Side-chain substitutions in an antibody against a Tram-like protein

The target was a Tram-like protein from Campylobacter, possibly a single domain of it: MIKILEQTIKALKLNLKPYDLSMLTRKKSYICAKDQNNILFMYTGKTKFLMKDALFLENLAQQININNKYFFSMASLCSKAKNHLEMKGFNIYVAL

The starting antibody Fv, with each chain numbered sequentially, was: VH: QVQLQESGPGLVKPSETLSLTCTVSGFSIDYSFLHWVRQAPGKGLEWLGVIYGDGDADYNTPFTSRLTISVDTSKNQFSLKLSSVTAADTAVYYCARTRGLSDVHWGQGTLVTVSS VL: EIVLTQSPDFQSVTPKEKVTITCRASQSVRNNLHWYQQKPDQSPKLLIKHASTLASGIPSRFSGSGSGTDFTLTINSLEAEDAATYYCQQMTLDDWTFGQGTKLEIK

All structures and binding effects here were computed, and only experiments could confirm them.

The first design combined heavy-chain L101I with light-chain T92S. It ranked lower than the starting antibody, which remained the reference. Heavy-chain Leu101 had only grazed target Leu24 and Gln63, while light-chain Thr92 had rested against target Met23 and Leu24. Isoleucine branches closer to the backbone than leucine, and serine lacks threonine's methyl group. Either might have loosened the fit, but the new complex could not be modelled reliably.

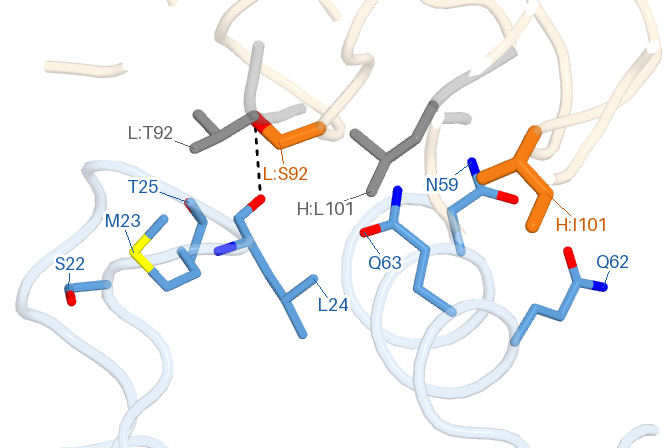
Light-chain T92S and heavy-chain L101I near target Met23, Leu24 and Gln63, with old side chains gray, new ones orange and target residues blue. In every panel, a dashed line is a polar contact in that particular model; the text follows the consensus of the predictions, so the two can differ.

Next came heavy-chain Y31L and Y52N, and predicted affinity decreased sharply. Both tyrosines had leaned on Leu55 in a target helix, and Tyr52 had also contacted target Phe56 and hydrogen-bonded to the Leu55 backbone. No dependable structure emerged, but the smaller replacements probably covered this hydrophobic patch less well.

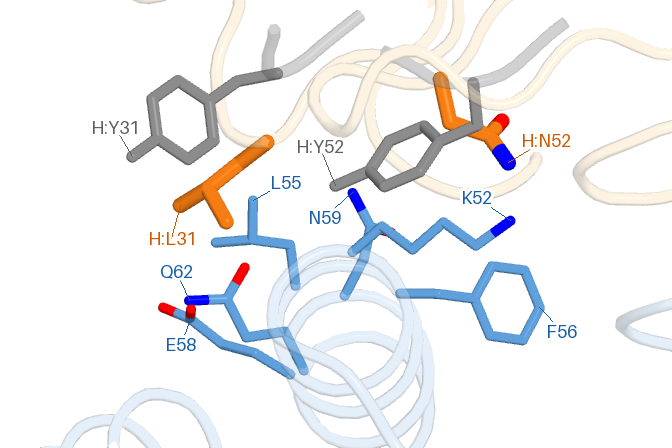
Heavy-chain Y52N and Y31L beside target Leu55, Phe56 and Asn59.

A design with light-chain T92Y and L93I ranked far lower than the reference. Light-chain Leu93 had nestled among target Leu24, Leu60 and Gln63, its backbone hydrogen-bonded to that of Leu24. A differently branched side chain there, or a bulky ring next door, may have disturbed this arrangement, although the new binding geometry was uncertain.

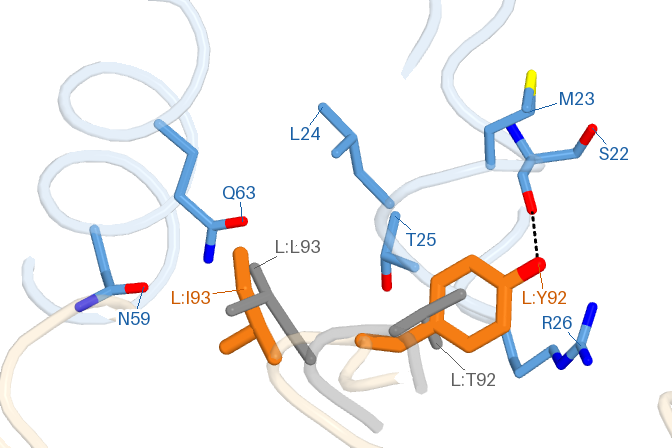
Light-chain L93I and T92Y with target Met23, Leu24 and Gln63.

Pairing heavy-chain G55Y with light-chain D94Y brought a large decrease in predicted affinity. The glycine had merely brushed target Lys52, whereas the aspartate had hydrogen-bonded to target Thr25 and the backbone of Arg26. The variant could not be placed with confidence. Tyrosine plausibly failed to reproduce the short aspartate's bonds, and replacing glycine may also have strained the heavy-chain loop.

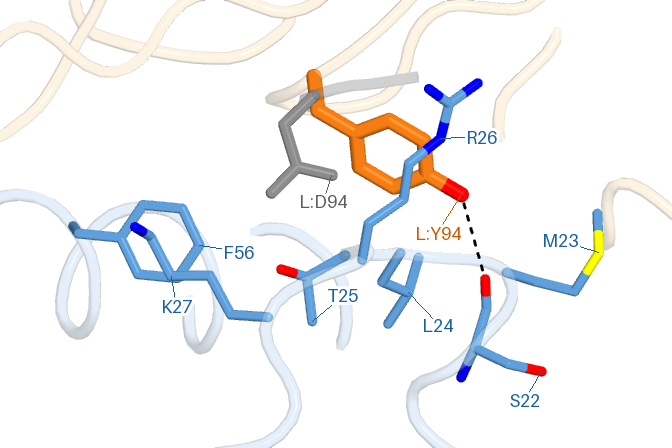
Light-chain D94Y alongside target Thr25, Arg26 and Lys27.

Heavy-chain D30S with light-chain R30D ranked higher and became the reference. Heavy-chain position 30 had no stable target contact before or after, and light-chain position 30 lay against target Met23 as either residue. Elsewhere, the backbone of heavy-chain Arg99 gained a hydrogen bond to target Asn59. Exchanging arginine for aspartate may have suited a site bearing the positive Arg26 and Lys27, but the local contacts did not explain the gain.

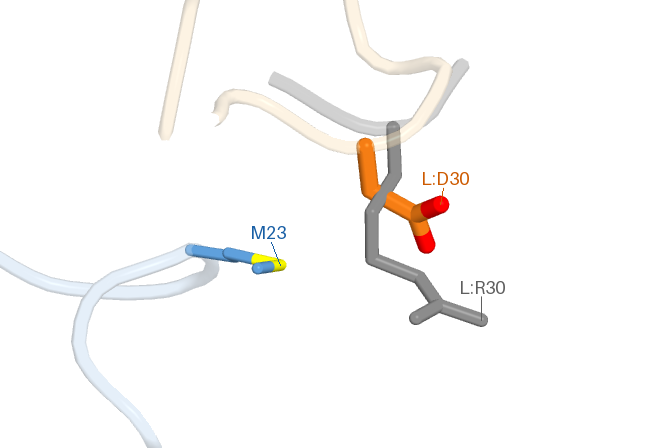
Light-chain R30D next to target Met23.

With heavy-chain Y59L and light-chain N32T, predicted affinity increased, and both were carried forward. Light-chain Asn32 had scarcely reached target Met23 in the reference, whereas threonine settled against it, perhaps because its methyl group suited the nonpolar methionine. Heavy-chain position 59 lost its backbone hydrogen bond to target Arg26, while light-chain Asp95 gained a salt bridge to that arginine. Neither substitution could be credited alone.

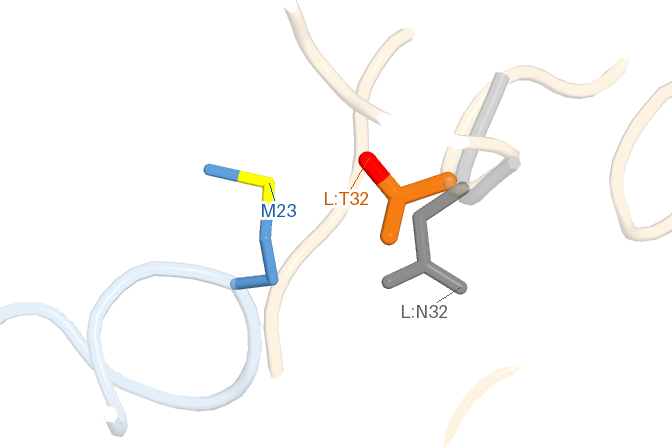
Light-chain N32T next to target Met23.

The following design carried light-chain D30S and T92Q, and it ranked far lower. Serine largely gave up the aspartate's contact with target Met23. Glutamine also left Met23, keeping target Leu24, reaching Thr25 and hydrogen-bonding to the Ser22 backbone. The new bond apparently did not compensate for reduced coverage of the methionine, the lost negative charge or the longer side chain.

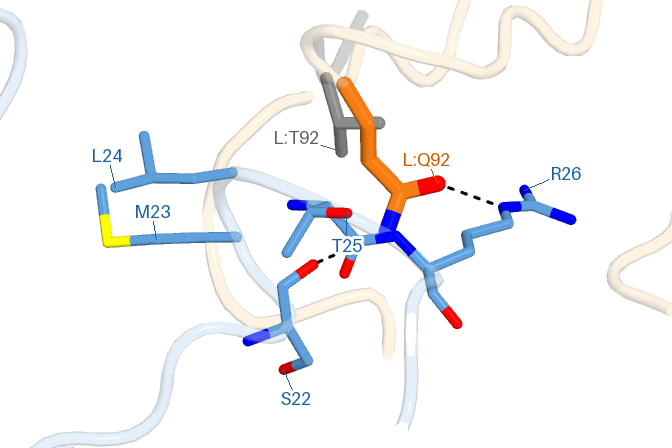
Light-chain T92Q among target Ser22, Met23, Leu24 and Thr25.

Heavy-chain Y52I together with light-chain D30Y decreased predicted affinity. The isoleucine touched target Asn59 but lost the tyrosine's hold on Leu55 and Phe56. Light-chain Tyr30 kept contact with target Met23, added Ser22 and hydrogen-bonded to Asp20. Other contacts shifted too, with light-chain Thr92 trading target Met23 for Thr25. The additions seemed not to repay the losses, a reminder that where a contact forms matters.

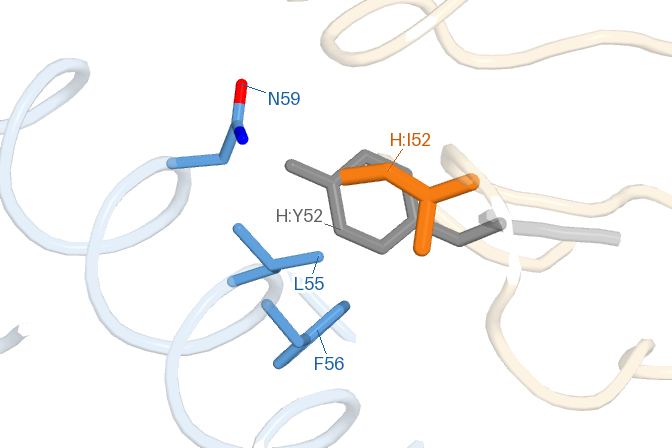
Heavy-chain Y52I facing target Leu55, Phe56 and Asn59.

When heavy-chain F33Y was paired with light-chain V29I, the ranking was essentially unchanged, and the reference stayed. Tyrosine preserved the ring's contacts with target Phe56 and Asn59 and added a hydrogen bond to Asn59. Such a bond can yield little, since both partners must give up bonds to water. Light-chain position 29 only skimmed target Met23 in either form.

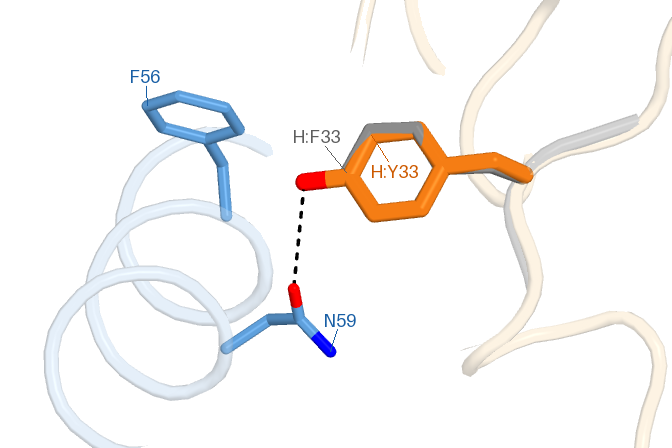
Heavy-chain F33Y with target Phe56 and Asn59.

Heavy-chain D58E was then paired with light-chain V29I, and this design ranked higher, becoming the reference. The aspartate had formed a salt bridge with target Lys27. Glutamate, one methylene longer, bridged to both Arg26 and Lys27 and lay along the arginine. Heavy-chain Leu59 also gained a backbone hydrogen bond to target Arg26, and heavy-chain Leu101 closed against target Gln63. Light-chain Ile29 remained peripheral and had just appeared in a neutral design, so glutamate's reach was the likelier cause.

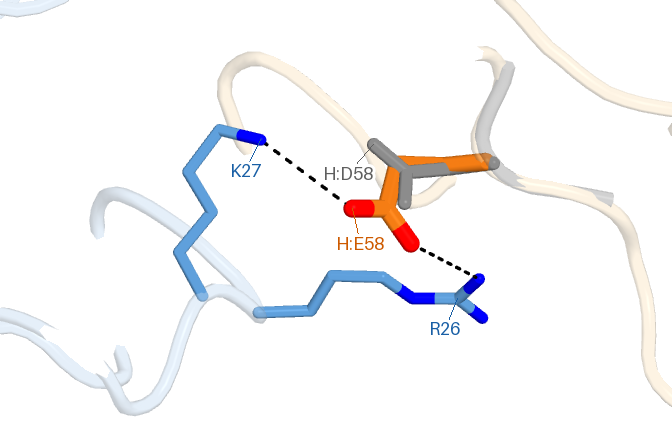
Heavy-chain D58E with target Arg26 and Lys27.

Introducing heavy-chain Y52E and L101I decreased predicted affinity steeply. In the reference, the tyrosine covered target Leu55 and Phe56, and the leucine met target Gln63 through packing and a backbone hydrogen bond. The variant gave no trustworthy pose. A carboxylate would be expected to suit that hydrophobic patch poorly, though L101I may have shared the blame.

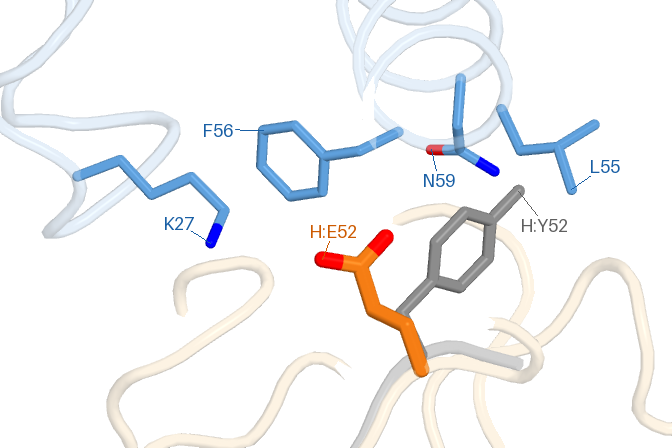
Heavy-chain Y52E, laid onto the earlier design's pose, near target Leu55, Phe56 and Asn59.

The design bearing heavy-chain F33V and Y52L ranked far lower. It removed both rings that had contacted target Phe56, along with the hydroxyl available to bond to the Leu55 backbone. Its placement was unresolved, but since both replacements were nonpolar, hydrophobicity alone seemed insufficient here.

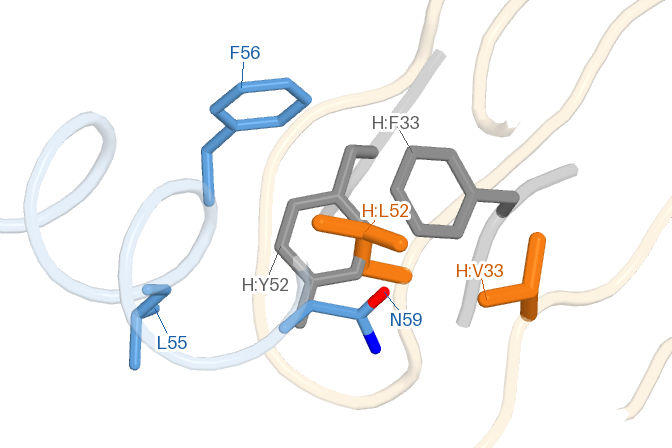
Heavy-chain Y52L and F33V opposite target Leu55, Phe56 and Asn59.

After heavy-chain S30W and L59Y, predicted affinity decreased. Tryptophan, like serine, found no lasting target contact, and the restored tyrosine made the same backbone hydrogen bond to target Arg26 as leucine. The contacts therefore left this decrease unexplained.

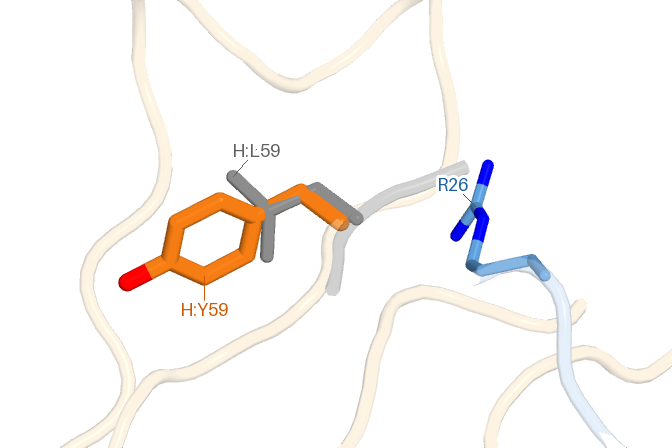
Heavy-chain L59Y beside target Arg26.

Heavy-chain Y31D with light-chain T92S ranked about level with the reference and was not kept. Aspartate lost the tyrosine's contact with target Leu55, and serine held target Leu24 but released Met23. Those contacts appeared dispensable in this setting. This pointed, without proof, to heavy-chain L101I and Y52N as the costlier substitutions in the first two designs.

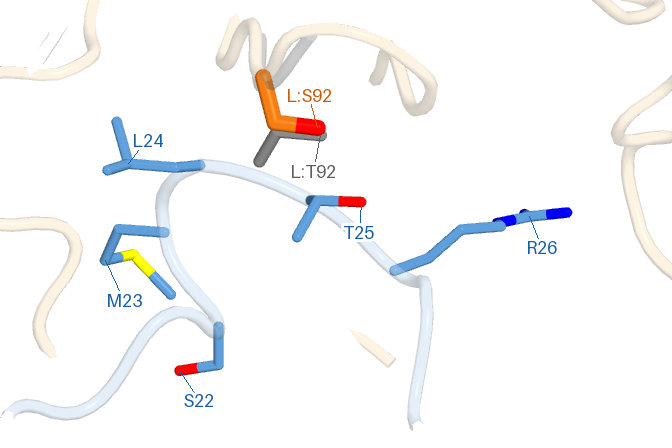
Light-chain T92S near target Met23, Leu24 and Thr25.

Combining heavy-chain E58K with light-chain L93T greatly decreased predicted affinity. Lysine put a positive charge where glutamate had paired with target Arg26 and Lys27, and threonine offered less nonpolar surface to target Leu24, Leu60 and Gln63. Repulsion and poorer filling were both plausible, with no reliable structure to distinguish them.

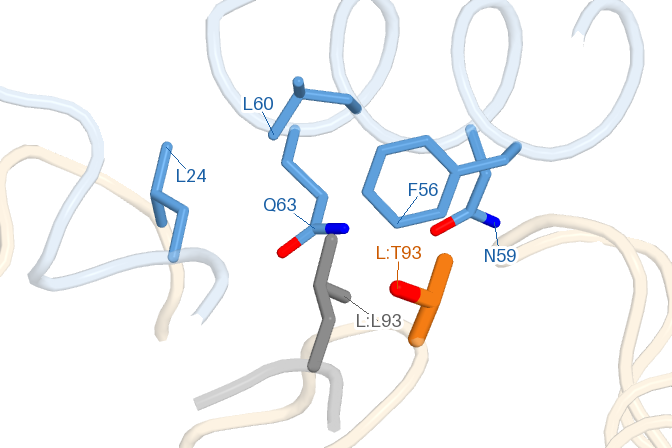
Light-chain L93T among target Leu24, Leu60 and Gln63.

The best design overall carried heavy-chain D30S, D58E and Y59L with light-chain V29I, R30D and N32T. It ranked far higher than the start and had a confidently predicted interface. Its sequence was: VH: QVQLQESGPGLVKPSETLSLTCTVSGFSISYSFLHWVRQAPGKGLEWLGVIYGDGDAELNTPFTSRLTISVDTSKNQFSLKLSSVTAADTAVYYCARTRGLSDVHWGQGTLVTVSS VL: EIVLTQSPDFQSVTPKEKVTITCRASQSIDNTLHWYQQKPDQSPKLLIKHASTLASGIPSRFSGSGSGTDFTLTINSLEAEDAATYYCQQMTLDDWTFGQGTKLEIK

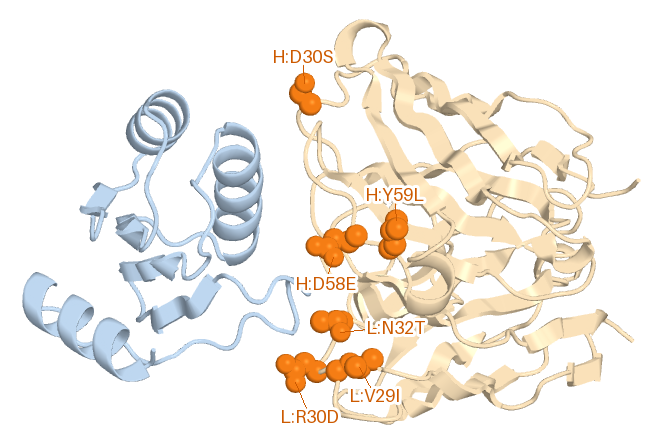
The whole final complex, with the target pale blue, the antibody pale orange and side chains that differ from the start as orange spheres.

Taken together, the predictions favored aromatic rings against the target's helical Leu55, Phe56 and Asn59, with tyrosine at heavy-chain 52 and phenylalanine or tyrosine at heavy-chain 33. Around the target loop from Thr25 to Lys27 they favored acidic side chains, namely the longer glutamate at heavy-chain 58 and aspartates at light-chain 94 and 95, although the latter position was never varied. Heavy-chain Asp56, also never varied, paired with target Lys52. Leucines at light-chain 93 and heavy-chain 101 suited the surface around target Leu24 and Gln63, while compact residues such as threonine at light-chain 32 and 92 suited target Met23 and Leu24.

Because substitutions came in pairs, each preference remained an inference. Within that limit, the predictions argued against stripping the rings from heavy-chain 33 and 52, putting positive charge at heavy-chain 58, enlarging light-chain 92 or 94, and replacing either of those leucines with a side chain branched near the backbone. An added hydrogen bond was no assurance of higher predicted affinity, particularly when existing packing was lost.